A loop tyrosine sits beside a stretch of small and aliphatic strand residues on our target, the cell shape-determining protein MreC from a marine sediment metagenome. The sequence used here may be just one domain of it.

Target: MIPSLVISREPGNWFNSVIIDRGRADGVKENMAVATYYGLVGRVVSVDSHTAKVLLILDQRSAVGGMIQRSRDIGVVKGSESNYCYMEYLSHDADIKINDIVITSGLGSIFPKGIKIGRVVGVEKEKHALFQDVLIRPEVDFTKLEEVFVVKKPE

Starting binder: DDDDDDDDKKIKKVAQRVLTLVVILKHQGPSEEEQEKKFRKLLKDNSGLSDEEIDVVVDFALDFINGGGDDKPKEFFNDLVNLMRFFYDSQ

Folding the sequences together gives this model.
């Protein structure tokens, strides 16, 4: 883990990315996961010598493999350019409940399994749909993001 | 009802996992070699398909991610389910 401080935010678009005060000189690499004690923040998308840019899970370009901790149903957590994320492609038959905890599934190549993402606050089921969409409130308060850590890749 | 419903649930569960991986990798943008490795492992661990059948499913998934066609995840899911049904029915 590489402890880091947020030193910059995009004006007017606090849900896109942040700059941290750790970079290549500190062992930060692209596609490393970034988290706080409370949960997942995002991933590193560019790295300078002493700083790095982190794409937040709130950004529409972010896709994180997620899992409902209780039922182990898997889906994709996508940013919505707001205080919420959507978990998509959950089976229509999955039993999803308000306040279910969502964690990283480990599916994909970036996010290790078991990092808390947030909690279910809404469920959208369309009649005859293949999938249901689930509204997630992240555990991390992105408006007060100051201290984060970069998670080194396994190996 | 009995065995048919259970087989269909297993096929759809694997297909749903393949679809989620497709969407994730499309956003994350790893090399095609890394994509293939991930799909092959998922299918080996979960599908019960032969190595030759896995080759076909992997190619199908890679074509969806890297091909120039329409981005229609629901059609991909349905096509994948039908492909897997064909493989299991042929055994």
């Amino acid at each position: 883990m590489i402890p880091s401080l947020v030193i910059s935010r995009e004006p007017g678009n606090w849900f896109n990315s942040v700059i941290i005060d750790r970079g290549r000189a500190d062992g930060v690499k692209e596609n490393m996961a970034v988290a706080t004690y409370y949960g997942l923040v995002g991933r590193v998308v560019s790295v300078d010598s002493h700083t790095a840019k982190v794409l937040l899970i709130l950004d529409q370009r972010s896709a994180v493999g997620g899992m409902i901790q209780r039922s182990r149903d898997i889906g994709v957590v996508k940013g919505s350019e707001s205080n919420y994320c959507y978990m998509e492609y959950l089976s229509h038959d999955a039993d999803i409940k308000i306040n279910d905890i969502v964690i990283t599934s480990g599916l994909g190549s970036i996010f290790p399994k078991g990092i808390k993402i947030g909690r279910v606050v809404g469920v959208e089921k369309e009649k005859h749909a293949l999938f249901q969409d689930v509204l997630i409130r992240p555990e991390v308060d992105f408006t007060k993001l100051e201290e984060v850590f970069v998670v080194k890749k396994p190996e | 009802d009995d065995d048919d419903d259970d087989d269909d649930k297993k096929i759809k569960k694997v297909a749903q996992r393949v679809l989620t991986l497709v969407v994730i990798l499309k956003h994350q943008g790893p090399s095609e070699e890394e994509q293939e490795k991930k799909f092959r492992k998922l299918l080996k661990d979960n599908s019960g398909l032969s190595d030759e059948e896995i080759d076909v499913v992997v190619d199908f998934a890679l074509d969806f991610i890297n091909g120039g066609g329409d981005d229609k995840p629901k059609e991909f899911f349905n096509d994948l389910v039908n492909l897997m049904r064909f493989f299991y029915d042929s055994q």

Every statement about binding rests on a predicted interface, so structures and outcomes alike are computed, not measured.

The binder starts with helix 1 against the target's Ile74, Gly75, Val76, Tyr89 and Leu107. Helix 2 meets the target loop at Gly108 and Ser109, while helix 4 reaches target Tyr89, Leu130 and Phe131. All replacements are in the binder, each made on the working design, meaning the best so far.

## Mutant 1: Val23Ile

My read on Val23Ile is probably no real difference in predicted affinity. Either side chain lies against target Val76 and Tyr89, so the extra carbon on helix 1 seems to fit without adding anything. Val23 stays.

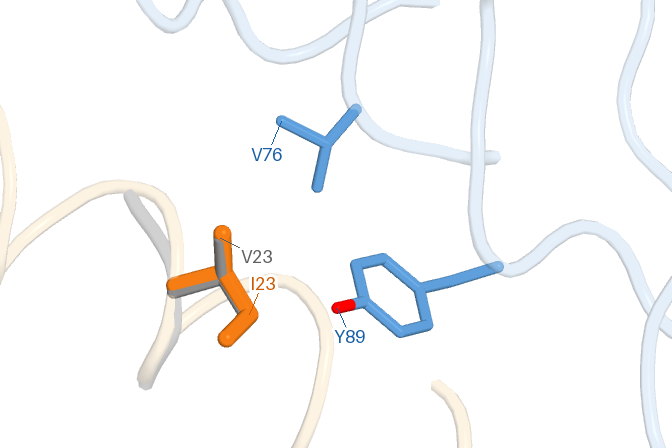
Val23Ile beside target Val76 and Tyr89, with the old side chain gray, the new one orange and target residues blue. Throughout, dashed lines are the polar contacts of just the one model drawn; some don't hold up in repeat predictions, and the text doesn't count them.

## Mutant 2: Glu34Asn, Phe77Tyr

The computed verdict on Glu34Asn with Phe77Tyr is unchanged binding. On helix 2, Asn34 gives up a marginal contact with target Ser109. On helix 4, Tyr77 keeps an aromatic ring against target Leu130 and Phe131. Neither is kept.

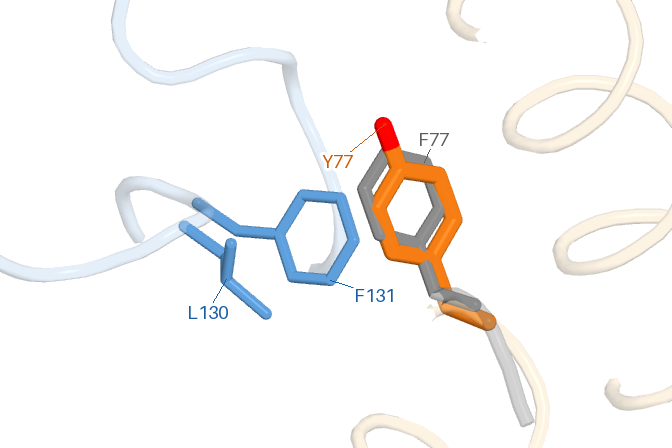
Phe77Tyr with target Leu130 and Phe131.

## Mutant 3: Leu19Ile, Leu21Tyr, Val23Ala, Glu34Gln

Versus the working design, this mutant is predicted to be the weaker binder. Ile19 retains target Tyr89 and Phe131, and Tyr21 retains target Leu107, but Ala23 no longer reaches target Val76. Binder Gln34 and Lys38 lose touch with target Ser109.

New hydrogen bonds, from binder His27 to target Lys78 and binder Gln35 to target Ser109, evidently don't compensate. I suspect the shortened side chain at 23, though it isn't tested alone.

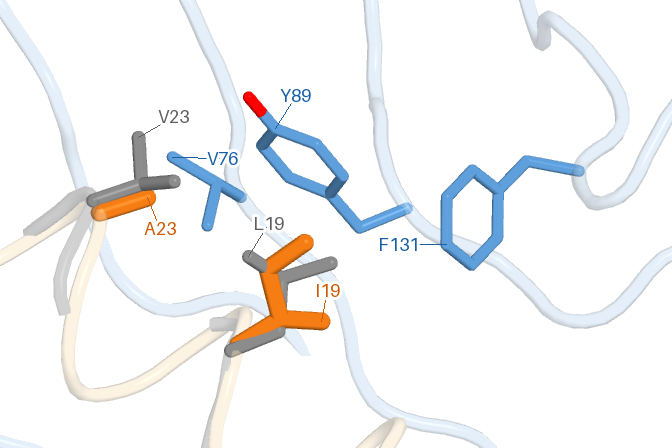
Val23Ala and Leu19Ile with target Val76, Tyr89 and Phe131.

## Mutant 4: Thr20Val

So, Thr20Val versus the working design: the mutant is modelled to bind tighter. Thr20, on helix 1, sits against target Gly75, Val76 and Leu107; valine keeps these and adds target Ile74. The shape hardly changes, but a methyl takes the place of a hydroxyl, which plausibly spares the cost of burying a polar group in an oily patch. Val20 is carried forward.

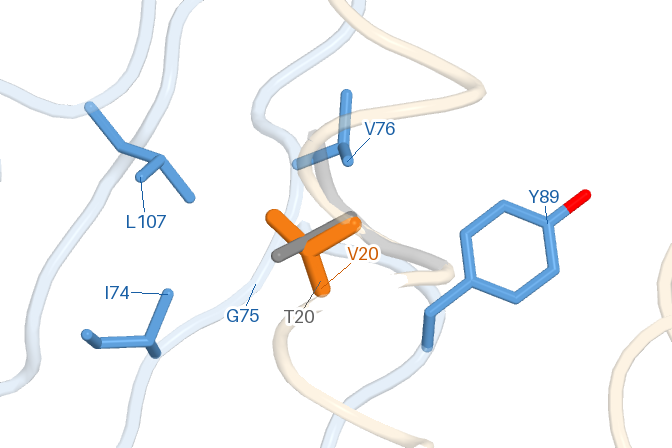
Thr20Val among target Ile74, Gly75, Val76, Tyr89 and Leu107.

## Mutant 5: Lys38Glu, Met84Ile

On this prediction, Lys38Glu with Met84Ile would make binding stronger. Glu38, on helix 2, stays against target Gly108 and Ser109 but lacks the lysine's hydrogen bond to the Gly108 backbone. Position 84, on helix 4, has no lasting target contact either way. Binder Ile24 picks up target Val64, yet the contacts don't clearly explain the gain. Both replacements join the working design.

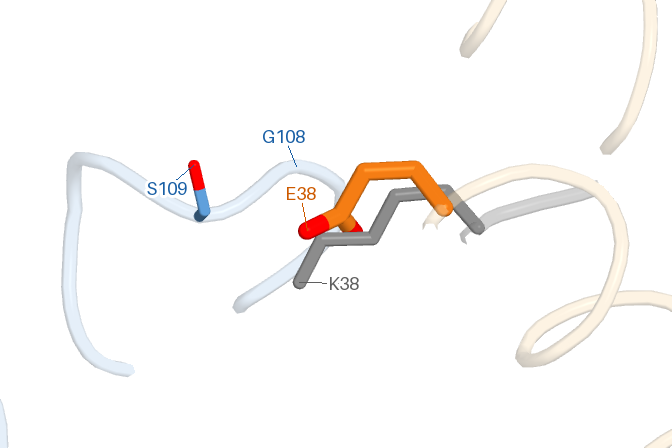
Lys38Glu beside target Gly108 and Ser109.

## Mutant 6: Arg17Phe, Leu42Phe, Pro73Gly, Lys74Phe

I read this set as a probable loss in predicted affinity. Phe17 keeps target Ile74, binder Phe74 adds target Phe131 to Leu130, and binder Lys72 gains a backbone hydrogen bond with target Tyr89. However, Gly73 loses the proline's packing against that tyrosine, and Phe42 loses a faint contact with target Leu107. Glycine may also loosen helix 4, but I can't single it out.

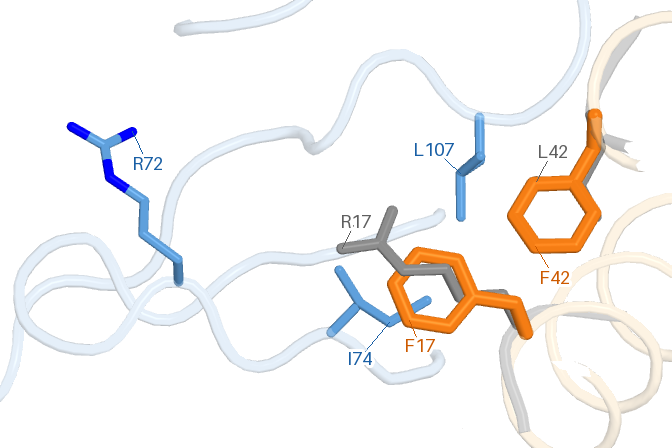
Arg17Phe and Leu42Phe with target Arg72, Ile74 and Leu107.

## Mutant 7: Ile24Met

The predicted verdict on Ile24Met is reduced binding. Both helix 1 side chains touch target Val64 and Gly65, but methionine trades target Val76 for Leu107. Binder Glu38 gains a hydrogen bond to target Ser109, apparently too little to offset the change. A β-branched residue may simply sit better over these strands, and Ile24 stays.

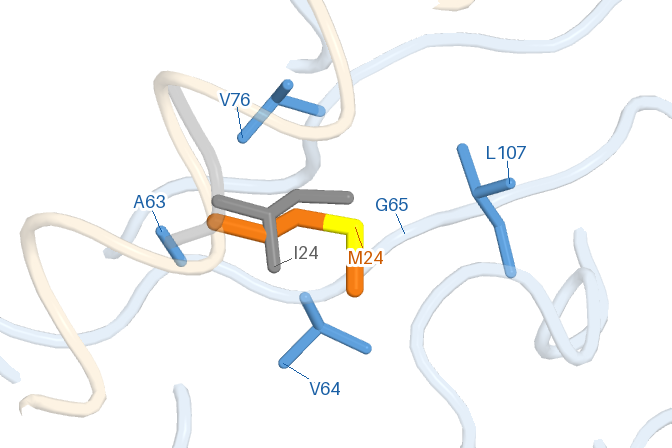
Ile24Met with target Ala63, Val64, Gly65, Val76 and Leu107.

## Mutant 8: Leu21Phe

Against the working design, Leu21Phe is expected to be the weaker binder. The ring meets target Leu107, as leucine does, while binder Glu38 comes away from target Gly108. Perhaps the added bulk disturbs how that loop seats against the binder.

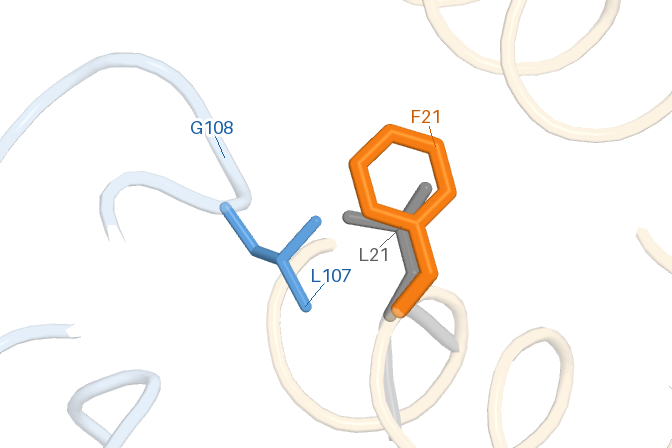
Leu21Phe beside target Leu107 and Gly108.

## Mutant 9: Val23Ile, Asp89Gly

So, Val23Ile with Asp89Gly versus the working design: they are computed to bind about the same. Ile23 again covers target Val76 and Tyr89, although binder Ile24 slips off Val76. Binder position 89, on helix 4, has no persistent target partner before or after. Neither is kept.

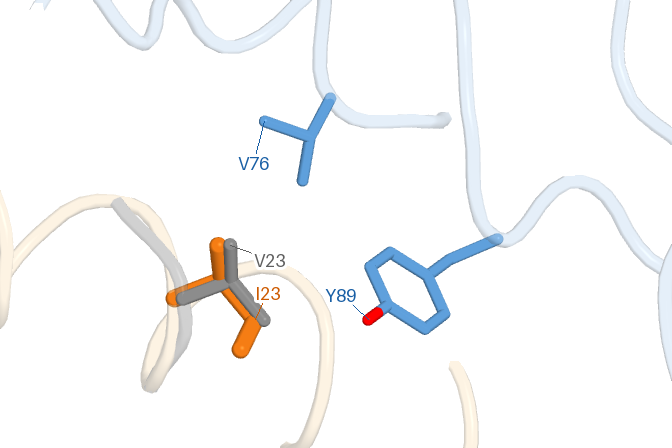
Val23Ile with target Val76 and Tyr89.

## Mutant 10: Leu21Phe, Gln28Lys, Leu42Phe, Phe77Val

On this prediction, these replacements would make binding much weaker. Lys28 keeps target Ile110 and reaches Asn31, but forfeits the glutamine's hydrogen bond to the target Ala63 backbone. Val77 holds target Phe131 and loses Leu130, while binder Ile24 leaves target Val64 and Val76.

Phe21 now touches target Gly108 as well as Leu107, Phe42 only grazes Leu107, and binder Glu38 gains a hydrogen bond to target Ser109. Leu21Phe is unfavorable alone, and the other losses plausibly compound it.

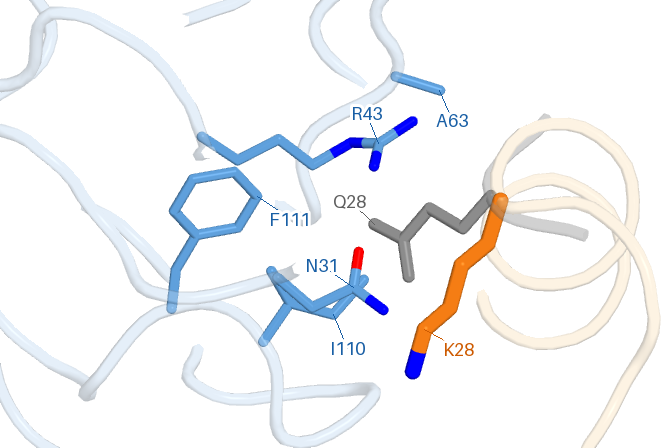
Gln28Lys with target Asn31, Arg43, Ala63, Ile110 and Phe111.

## Mutant 11: Arg17His

My read on Arg17His is probably no real change in computed affinity. Both residues rest on target Ile74, which suggests that this helix 1 contact doesn't need arginine's charge. Arg17 stays.

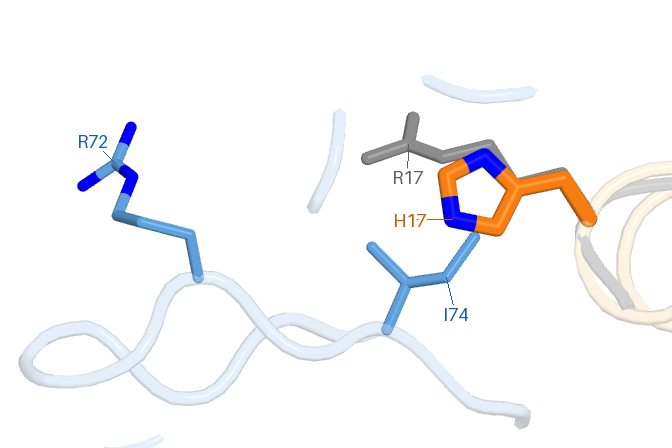
Arg17His beside target Arg72 and Ile74.

## Mutant 12: Pro73Thr, Asn78Leu

The modelled verdict on Pro73Thr with Asn78Leu is unchanged binding. Thr73 only brushes target Tyr89, where proline packs properly, and position 78 remains at the fringe of target Leu130. The proline contact looks dispensable in this pairing, but neither replacement is kept.

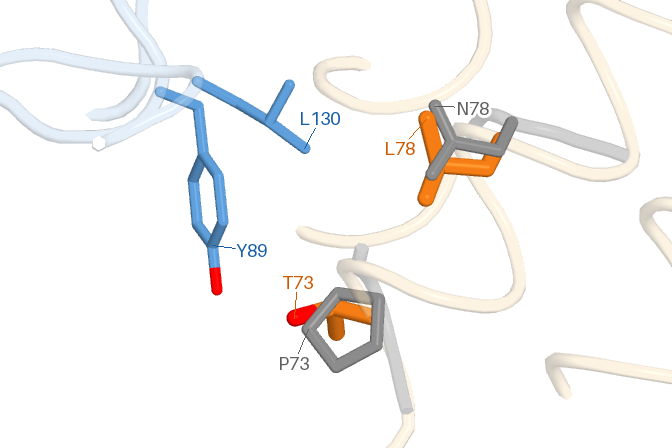
Pro73Thr and Asn78Leu with target Tyr89 and Leu130.

## Mutant 13: Phe77Tyr

Versus the working design, Phe77Tyr alone is predicted to be an equally good binder. The ring still lies on target Leu130 and Phe131, and the hydroxyl finds no evident partner. Phe77 stays.

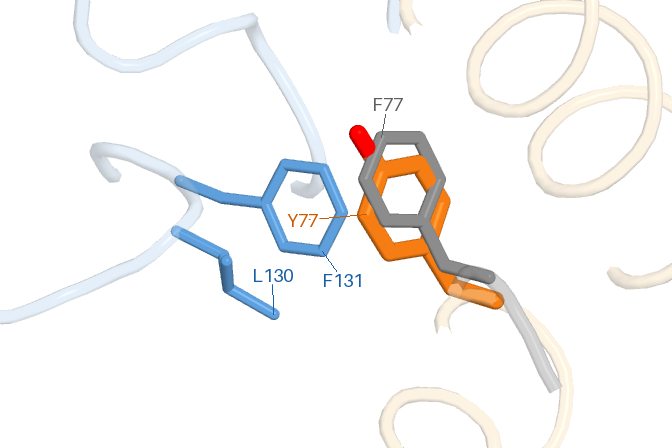
Phe77Tyr beside target Leu130 and Phe131.

## Mutant 14: Lys10Gln, Ile24Val, His27Ala, Gln28Glu

So, this helix 1 mutant versus the working design: it is predicted to bind tighter. Glu28 exchanges the glutamine's hydrogen bond to the target Ala63 backbone for bonds to the backbone and side chain of target Ser109, and nestles against Gly108 and Ile110. A carboxylate is well suited to a loop offering an amide and a hydroxyl.

Ala27 loses target Arg61, keeps Ala63 and makes a backbone hydrogen bond with target Arg43. Val24 retains only target Val76, and position 10 stays out of the interface. I find Glu28 an attractive explanation, but nothing isolates it. All four are carried forward.

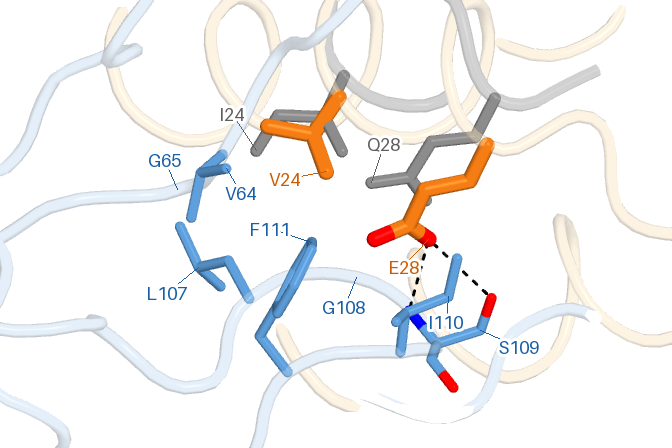
Gln28Glu and Ile24Val with target Val64, Gly65 and the loop from Leu107 to Phe111.

## Mutant 15: Arg17Leu, Leu25Glu, Glu38Arg, Leu42Met

On this prediction, this combination would make binding weaker. Leu17 keeps target Ile74, and Arg38 adds target Ser109 to Gly108. Glu25 and Met42 shed glancing contacts with target Ser109 and Leu107, respectively. Perhaps more telling, binder Val20 loses target Ile74 and binder Val24 loses target Val76, as though helix 1 sits less snugly.

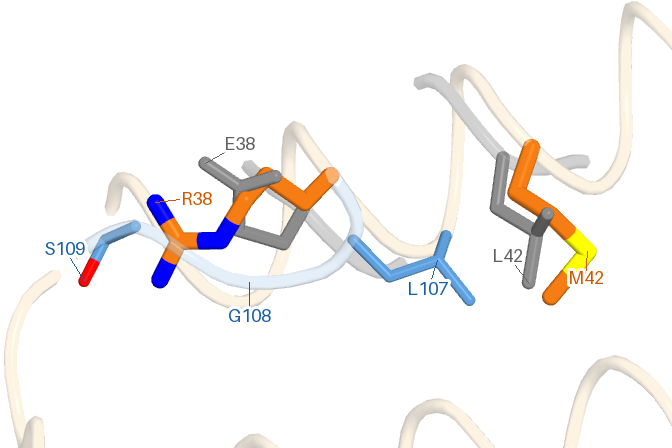
Glu38Arg and Leu42Met with target Leu107, Gly108 and Ser109.

## Mutant 16: Val23Phe, Leu25Gly, Glu34Leu, Glu38Arg

My read on this set is a probable loss in modelled affinity. Leu34 and Arg38 both press on target Ser109, Arg38 hydrogen-bonds to the target Gly108 backbone, and binder Val20 regains target Leu107. Phe23 keeps target Val76 and Tyr89, but binder Val24 loses Val76 and Gly25 leaves the target loop. The ring may crowd its neighbor, or glycine may weaken the helix.

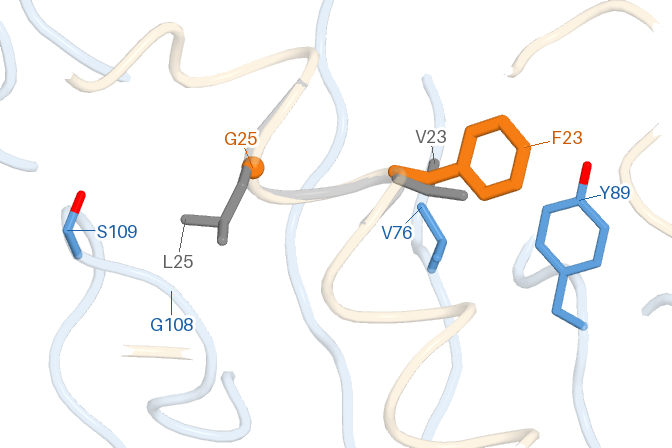
Val23Phe and Leu25Gly with target Val76, Tyr89, Gly108 and Ser109.

## The final design and what MreC wants

Mutant 14 is the best overall, carrying Lys10Gln, Thr20Val, Ile24Val, His27Ala, Gln28Glu, Lys38Glu and Met84Ile. It is predicted to bind far better than the start, with a confidently modelled interface.

Final binder: DDDDDDDDKQIKKVAQRVLVLVVVLKAEGPSEEEQEKEFRKLLKDNSGLSDEEIDVVVDFALDFINGGGDDKPKEFFNDLVNLIRFFYDSQ

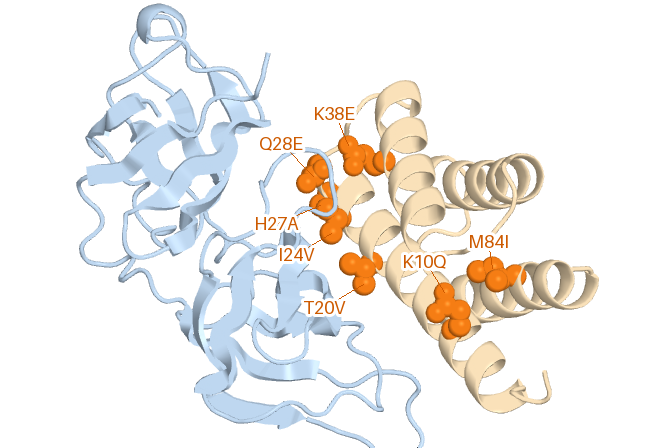
The final complex, with the target pale blue, the binder pale orange and side chains that differ from the start as orange spheres.

The predictions favor compact, β-branched hydrophobic residues at binder positions 20, 23 and 24, gathered around target Val76; valine at 20 is the only gain traced to a single replacement. They also favor leucine at 21 against target Leu107, and accept phenylalanine or tyrosine at 77 against target Leu130 and Phe131. Binder Leu19 bridges target Tyr89 and Phe131, while binder Gln16, never varied, hydrogen-bonds to the backbone of target Ile74 and Tyr89.

Toward target Ala63 and the Ser109 loop, the favored combinations have alanine at binder position 27 and glutamate at 28 and 38. The predictions argue against phenylalanine at 21 and methionine at 24 and, from combined replacements only, against lysine at 28, alanine or phenylalanine at 23, and glycine at 25 or 73. Extra hydrogen bonds at the rim seem a poor trade for close packing over the target's strands.